# Residue replacements in a minibinder against an XRE family regulator

The target was an XRE family transcriptional regulator from Bacillota.

Target sequence: MNRLKELRKKKGLTQVKVQIETGIDQADYSKMEHGKRYPTTEQAKELSFLFETSLDYIYGITDDPTPYPRSKNAVPKKKRKDSEPKI

Starting minibinder: SLKNGSKAQYAKIFRRNLKELAKQSESLEFMVKDLYESPKEMEEAIDIFAKAMKAGGKSPMEAALLALKMVV

Co-folded model of the target and the binder:
Amino acid sequence: MNRLKELRKKKGLTQVKVQIETGIDQADYSKMEHGKRYPTTEQAKELSFLFETSLDYIYGITDDPTPYPRSKNAVPKKKRKDSEPKI
Amino acid sequence: SLKNGSKAQYAKIFRRNLKELAKQSESLEFMVKDLYESPKEMEEAIDIFAKAMKAGGKSPMEAALLALKMVV
Repeated sequence: MNRLKELRKKKGLTQVKVQIETGIDQADYSKMEHGKRYPTTEQAKELSFLFETSLDYIYGITDDPTPYPRSKNAVPKKKRKDSEPKI
Repeated sequence: SLKNGSKAQYAKIFRRNLKELAKQSESLEFMVKDLYESPKEMEEAIDIFAKAMKAGGKSPMEAALLALKMVV
């Protein structure tokens, strides 16, 4: 997915930094950038948080990078409270 | 030990080790390709590699992998 590489470089991040922030294995992320792997639903959500954009932008459905308003349950894994379900 | 090498010598050794890293996995191949597409990142990676080699304690392959991951 060429848009992931664009978003990462725009944020000035290495692929290892993406792994640190999202938990996505760096080797798998490299393959996602090159279209050899697709993110899981949870991985795509984590990438949308890190890159401050929508899933629609990540998947190329829109050219507008502006994120939509988020629900209270749409938080990065690192910031989730213990009582919040992870299903 | 490569502690006293020139920048040009480090660049040559770094590129040789990048070639070997790219053979090890598809993800490393992609990272090496990305590095060659960016002269600025390549220059940064060579500097990191040279510093790691001058510090000692790493093989050229280990130093090259560190530099690659620190930049890409």

All structures and effects on binding described here were predicted by computer, and none was measured.

## Helix 2 and the target's basic residues

The first mutant carried Phe30Leu, in the binder's second helix, where the phenyl ring lay against target Lys31, His34 and Lys36. Predicted affinity was essentially unchanged, and the starting sequence remained the working design. Leucine reached the same residues, and binder Glu26 picked up a contact with target Lys31. An aliphatic side chain could apparently cover the histidine and the hydrocarbon stems of the lysines about as well as a ring.

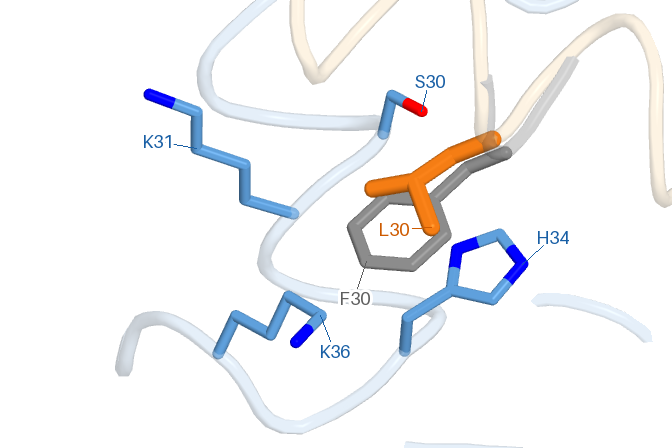
Phe30Leu beside target Ser30, Lys31, His34 and Lys36, with the old side chain in gray, the new one in orange and target residues in blue. Dashes in these pictures mark polar contacts in a single prediction; the text counts only contacts that most of the models share.

One helical turn along, Asp34Gln replaced a residue that rested against target Lys5, formed a salt bridge with it and hydrogen-bonded to His34, despite lying near the similarly charged Glu33. This mutant was predicted to bind more weakly and was dropped. It could not be placed reliably on the target. Glutamine is longer and neutral, so losing the short carboxylate's pairing with Lys5 probably cost more than any relief of repulsion from Glu33.

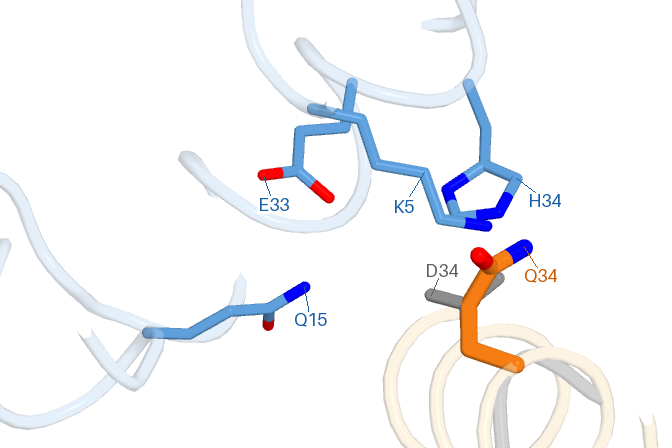
Asp34Gln laid onto the earlier design's pose, with target Lys5, Gln15, Glu33 and His34.

Lys7Arg/Phe30Leu combined a replacement in helix 1, where the lysine had no lasting contact with the target, with the exchange of the ring that met target Lys31, His34 and Lys36. Predicted affinity held level, leaving the working design as it was. Arg7 also stayed clear of the target, while Leu30 touched Lys31 and His34 but missed Lys36. Leucine again seemed an adequate substitute, though it offered no advantage.

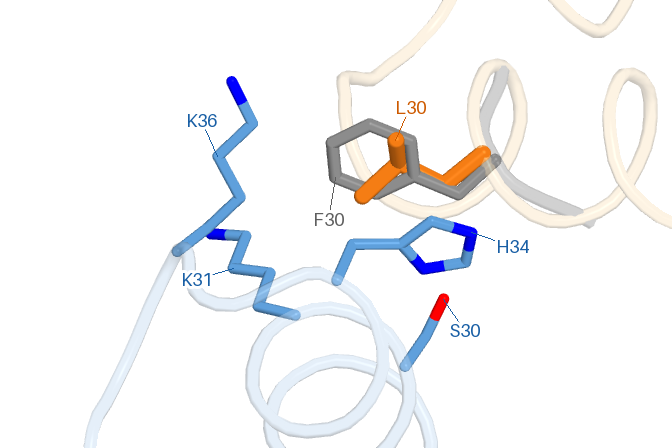
Phe30Leu from the double mutant, with target Ser30, Lys31, His34 and Lys36.

In helix 3, Glu41Gln took the charge off a binder residue that formed a salt bridge with target Lys9. Predicted affinity rose, and this mutant became the working design. Gln41 had no persistent partner, but contacts shifted elsewhere. Binder Ser27 now met target Lys31, binder Met31 met target Ser30, and binder Lys69 gained a backbone hydrogen bond with target Gln26, while the bond between the main chains of binder Val72 and target Gln15 disappeared. Exposed salt bridges often contribute little, and releasing this one may have let the binder settle more favorably.

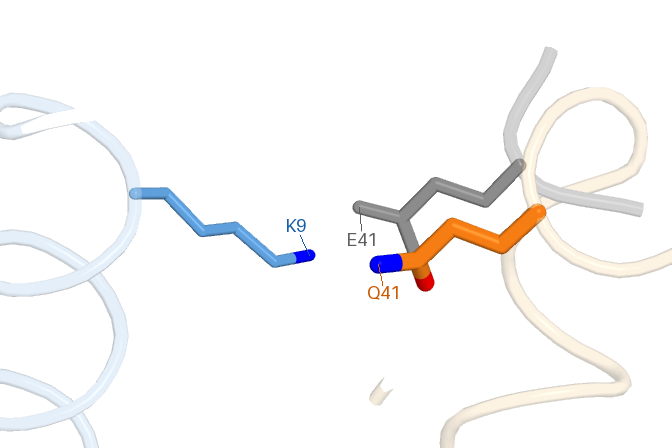
Glu41Gln shown with target Lys9.

Ser27Ala removed a hydroxyl from helix 2, where the serine sat against target Ala27 and Lys31. The mutant was predicted to bind much more tightly and was carried forward with Gln41. Alanine kept both contacts and made a backbone hydrogen bond with target Ser30, and the main-chain bond between binder Val72 and target Gln15 returned. Alanine favors helices and avoids the cost of burying a hydroxyl, which may have helped in this particular sequence, although such small differences in contact hardly explained so large a gain.

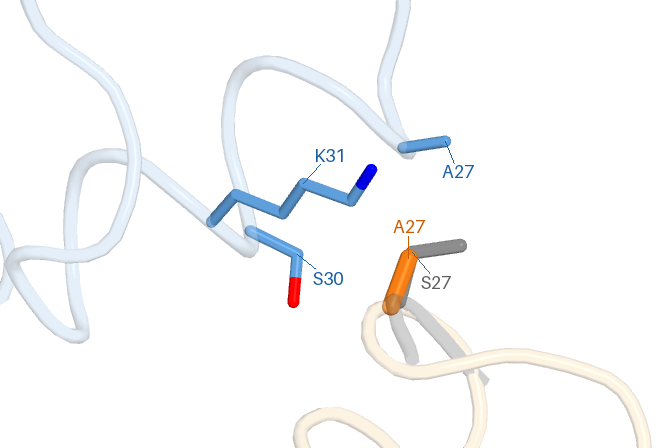
Ser27Ala among target Ala27, Ser30 and Lys31.

## Helix 4 and the middle of helix 2

Glu62Gln neutralized a residue in the binder's fourth helix that made no regular contact with the target. Predicted affinity fell, so Glu62 stayed. The glutamine was equally uninvolved, and the contacts offered no explanation. An effect on the binder's own fold or on its overall charge was possible.

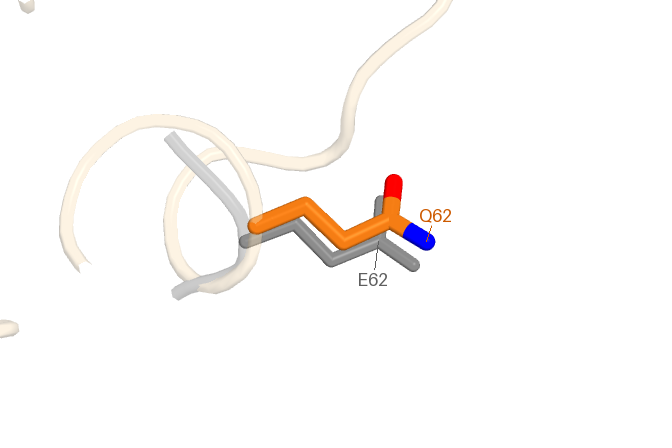
Glu62Gln, with no target residue near enough to be drawn.

Phe30Met/Asp34Glu altered two neighbors on helix 2: the ring against target Lys31, His34 and Lys36, and the aspartate bonded to target Lys5 and His34. A steep drop in predicted affinity followed, and neither replacement was kept. No dependable binding arrangement emerged. Glutamate preserved the charge but may have carried it too far, and flexible methionine may have covered the patch less firmly. Their separate effects could not be told apart.

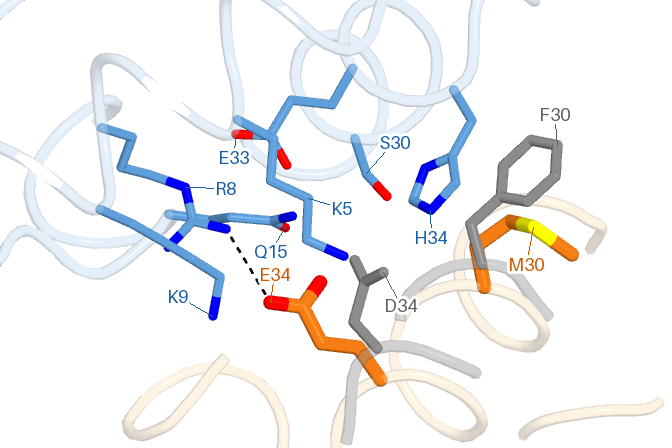
Phe30Met/Asp34Glu with target Lys5, Arg8, Lys9, Gln15, Ser30, Glu33 and His34.

Near the end of helix 4, Lys69Met replaced a lysine that leaned on target Gln26 and shared a backbone hydrogen bond with it. The mutant was predicted to bind far more weakly and was set aside. Its position on the target was uncertain. Methionine resembles lysine's stem but lacks the charged amino group, which suggested that this polar site needed more than a side chain of similar shape.

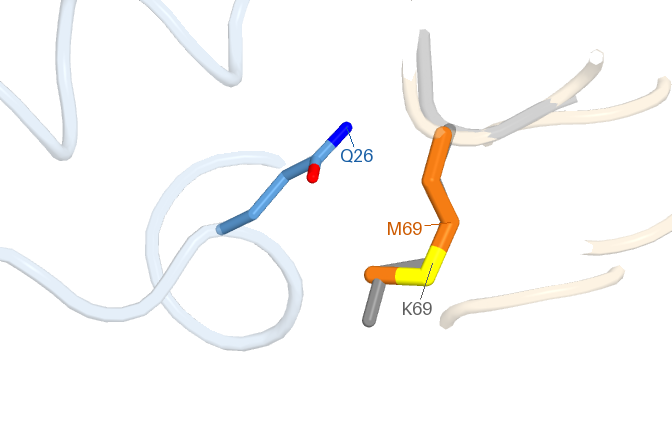
Lys69Met next to target Gln26.

Phe30Tyr/Glu37Asp added a hydroxyl to the ring facing target Lys31, His34 and Lys36, and shortened a helix 2 glutamate that only grazed target Lys5. Predicted affinity declined, and the working design stood. Tyr30 kept the ring's partners, but Asp37 no longer reached the target and binder Glu26 lost its contact with target Lys36. The hydroxyl might have disturbed the packing, or aspartate's shorter reach and lower helix preference might have been responsible.

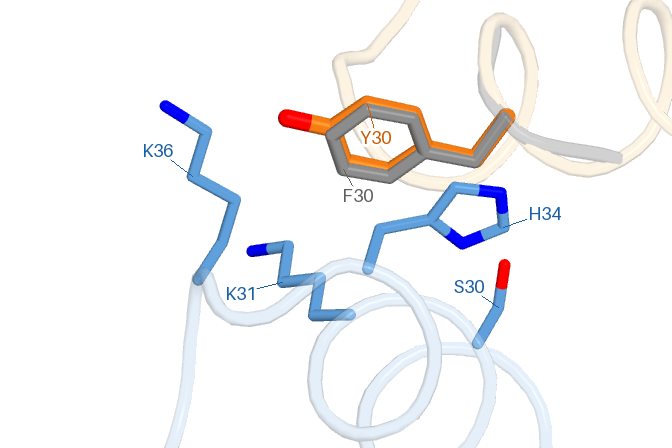
Phe30Tyr with target Ser30, Lys31, His34 and Lys36.

## The loops, the C-terminus and the patch around target Lys31

Gly5Leu/Ser38Asp changed two binder loop residues, neither of which was in sustained contact with the target. This mutant was predicted to bind more tightly and became the working design, retaining Ala27 and Gln41. Leu5 stayed off the target, and Asp38 just brushed target Lys9. Aspartate might have added a mild attraction to the lysine or steadied the start of helix 3, and leucine might have restricted a flexible loop. Neither was tested alone, so the gain belonged to the pair.

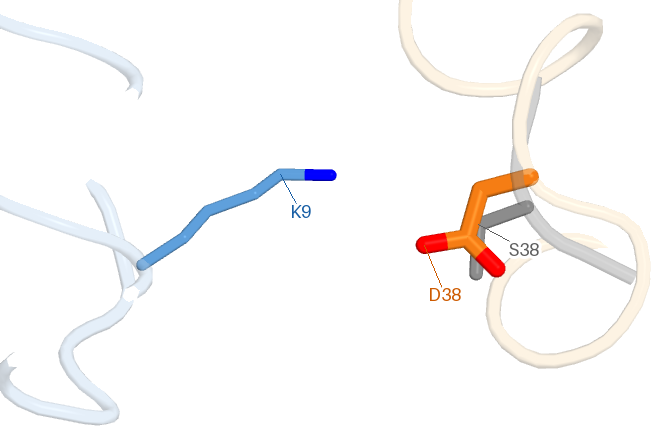
Ser38Asp shown with target Lys9.

Phe30Gln put a polar amide where the binder's ring had covered target Lys31, His34 and Lys36. Predicted affinity fell sharply, and phenylalanine was retained. The prediction did not settle on a trustworthy complex. Set beside the tolerated leucine, this result suggested that the patch needed a bulky nonpolar partner, even though the target residues forming it carry polar or charged groups.

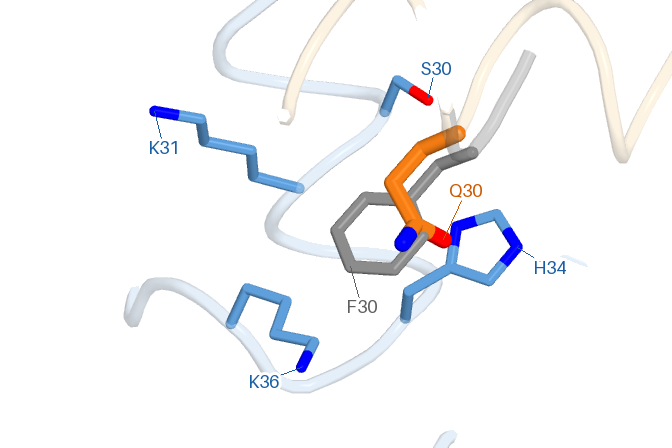
Phe30Gln facing target Ser30, Lys31, His34 and Lys36.

Glu26Pro/Met31Leu replaced two helix 2 residues, the glutamate touching target Lys36 and the methionine lying across target Gln26 and Ser30. The pair was predicted to bind much more weakly and went no further. Its contacts could not be assigned with confidence. Proline removes both the charge and a backbone hydrogen-bond donor, and can distort a helix, while branched leucine has less reach than methionine. Either could have upset the fit.

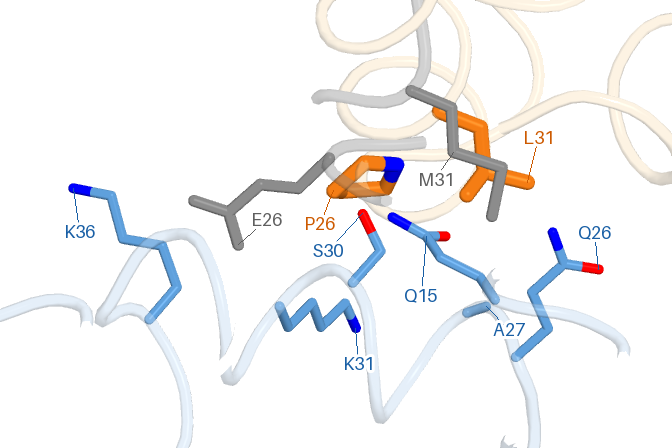
Glu26Pro/Met31Leu with target Gln15, Gln26, Ala27, Ser30, Lys31 and Lys36.

At the binder's C-terminus, Val72Glu replaced a residue that nestled against target Gln15, bonded to it main chain to main chain, and made a backbone hydrogen bond with target Arg8. The loss of predicted affinity was large, so valine stayed. The mutant had no well-defined placement. Although glutamate could in principle make the same backbone bonds, valine's compact nonpolar side chain probably helped hold the chain end in position for them.

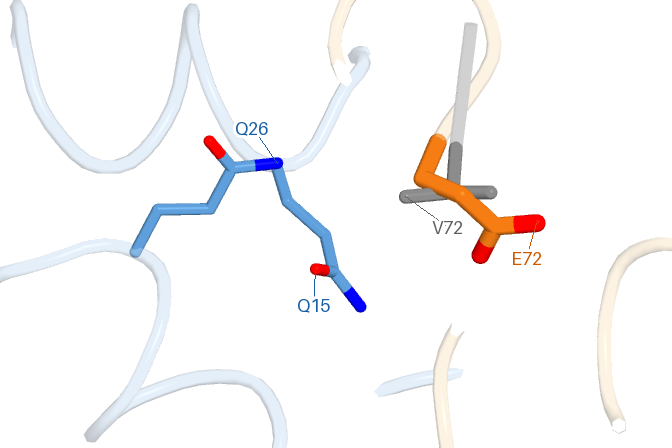
Val72Glu near target Gln15 and Gln26.

Ala27Leu/Lys69Tyr enlarged two binder residues: the alanine that met target Ala27, Ser30 and Lys31, and the lysine that lay against and hydrogen-bonded with target Gln26. Predicted affinity dropped a long way, and both replacements were discarded. Leu27 touched target Gln26 and Ala27 but lost Lys31 and the bond to Ser30. Tyr69 still touched Gln26, without the hydrogen bond. Binder Glu26 also parted from target Lys36, and binder Met31 from target Gln26 and Ser30. Leucine may have wedged helix 2 away, but losing Lys69 had already been costly with methionine and could have accounted for much of the drop.

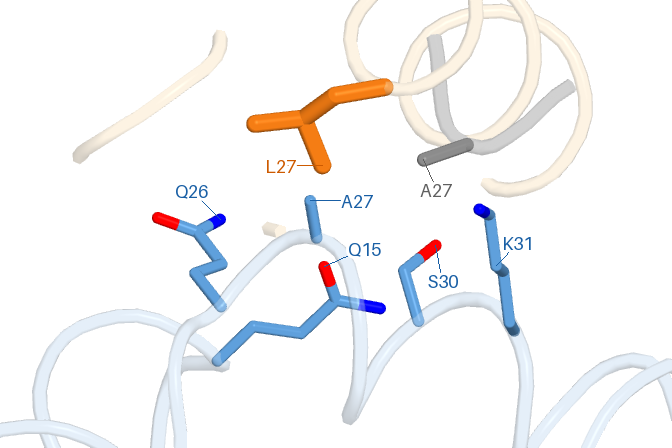
Ala27Leu with target Gln15, Gln26, Ala27, Ser30 and Lys31.

Ala27Ser/Phe30Leu restored serine at the binder position facing target Ala27, Ser30 and Lys31, and put leucine in place of the ring on target Lys31, His34 and Lys36. The mutant was predicted to bind about as tightly as the working design, which was kept. Ser27 held on to target Ala27 and Lys31 without the bond to Ser30, and Leu30 met Lys31 and His34 but not Lys36. Alanine's earlier advantage therefore seemed to depend on the surrounding sequence, which now included Leu5, Leu30 and Asp38. Small size may have been the more general requirement at position 27.

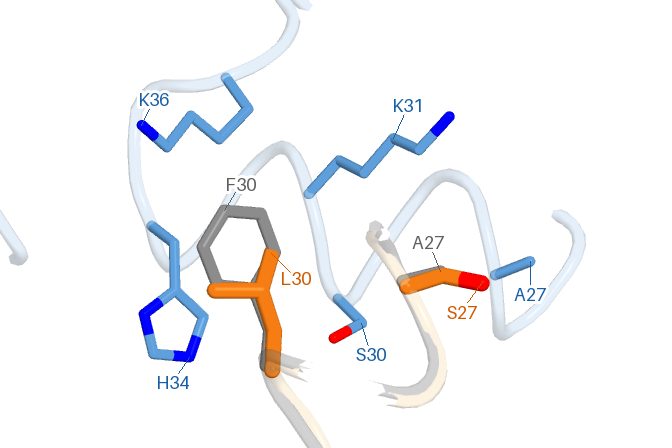
Ala27Ser/Phe30Leu with target Ala27, Ser30, Lys31, His34 and Lys36.

## Carboxylates facing the target's lysines

Phe30Asp/Val72Glu introduced acids in place of the binder ring on target Lys31, His34 and Lys36 and the terminal valine bonded to target Arg8 and Gln15. Predicted affinity fell heavily, and the working design was unchanged. No credible bound arrangement was found. Val72Glu had been very damaging alone, so the effect of Asp30 could not be isolated, but placing an acid near the lysines did not rescue the mutant.

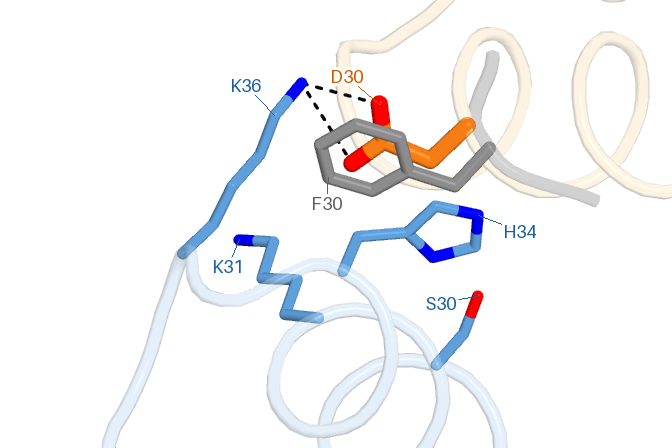
Phe30Asp beside target Ser30, Lys31, His34 and Lys36.

Asp34Ser removed the binder carboxylate that paired with target Lys5 and hydrogen-bonded to His34, close to Glu33. This mutant was predicted to bind far more weakly and was not kept. Where it sat on the target was unclear. Serine can form hydrogen bonds but no salt bridge, so, like glutamine, it pointed to a need for negative charge here.

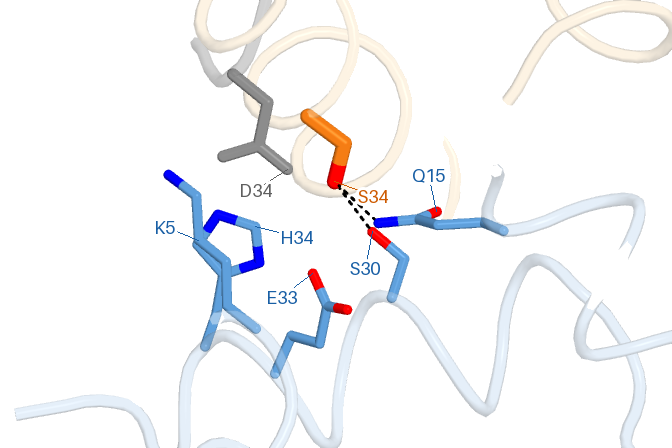
Asp34Ser with target Lys5, Gln15, Ser30, Glu33 and His34.

Asp38Glu lengthened the binder loop residue that lightly brushed target Lys9. Predicted affinity went down, and aspartate stayed. The decline came even though Glu38 formed a salt bridge with Lys9. As with Glu41, a bridge to this lysine accompanied the weaker prediction. It may have drawn the binder out of its preferred position, or aspartate may simply have suited the loop better.

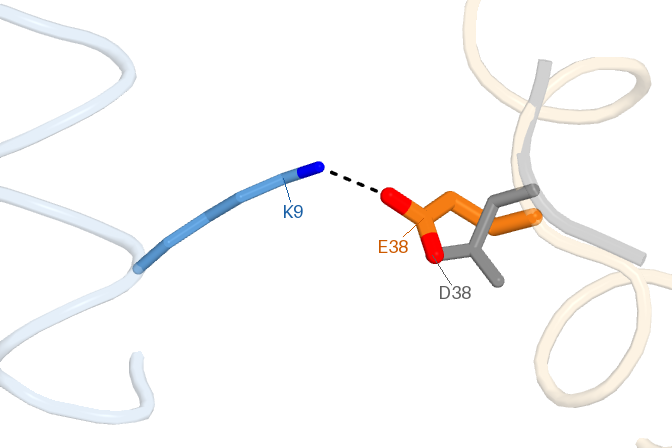
Asp38Glu shown with target Lys9.

## The interface as a whole

The best design carried Gly5Leu/Ser27Ala/Ser38Asp/Glu41Gln. It was predicted to bind much more tightly than the starting minibinder, and its interface was modelled with confidence.

Best design: SLKNLSKAQYAKIFRRNLKELAKQSEALEFMVKDLYEDPKQMEEAIDIFAKAMKAGGKSPMEAALLALKMVV

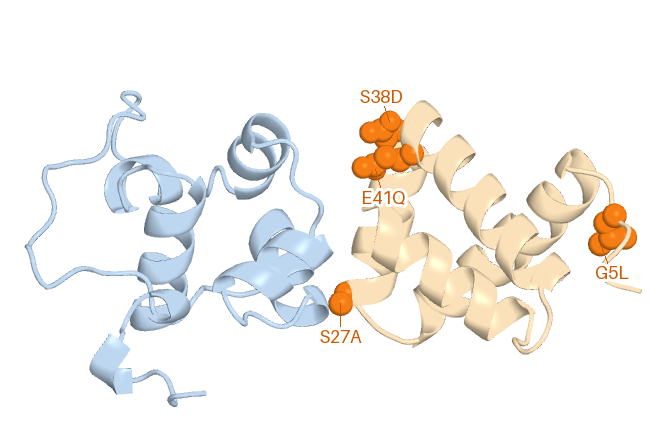
The whole final complex, with the target in pale blue, the binder in pale orange and the side chains that differ from the start as orange spheres.

The predictions favored an interface carried by the binder's second helix and its C-terminal end. On helix 2, they favored a small residue at 27 against target Ala27, Ser30 and Lys31, with alanine helping in one background and serine tolerated in another. Position 30 called for a bulky nonpolar side chain, phenylalanine or leucine, over target Lys31 and His34. Position 34 called for aspartate, bonded to target Lys5 and His34. Around these, binder Glu26 touched target Lys36, Met31 lay on target Gln26 and Ser30, and Glu37 formed a salt bridge with target Lys5, though none of the three was replaced on its own. At the C-terminal end, the predictions favored Lys69 against target Gln26 and Val72 at target Arg8 and Gln15.

They weighed against a polar amide at binder position 30, a neutral residue at 34, methionine at 69, an acid at 72 and neutralizing Glu62. Proline at 26 and leucine at 27 were suspect, but appeared only in double mutants. Salt bridges were not equally useful: the predictions favored keeping the one from Asp34 to target Lys5 and avoiding those to target Lys9.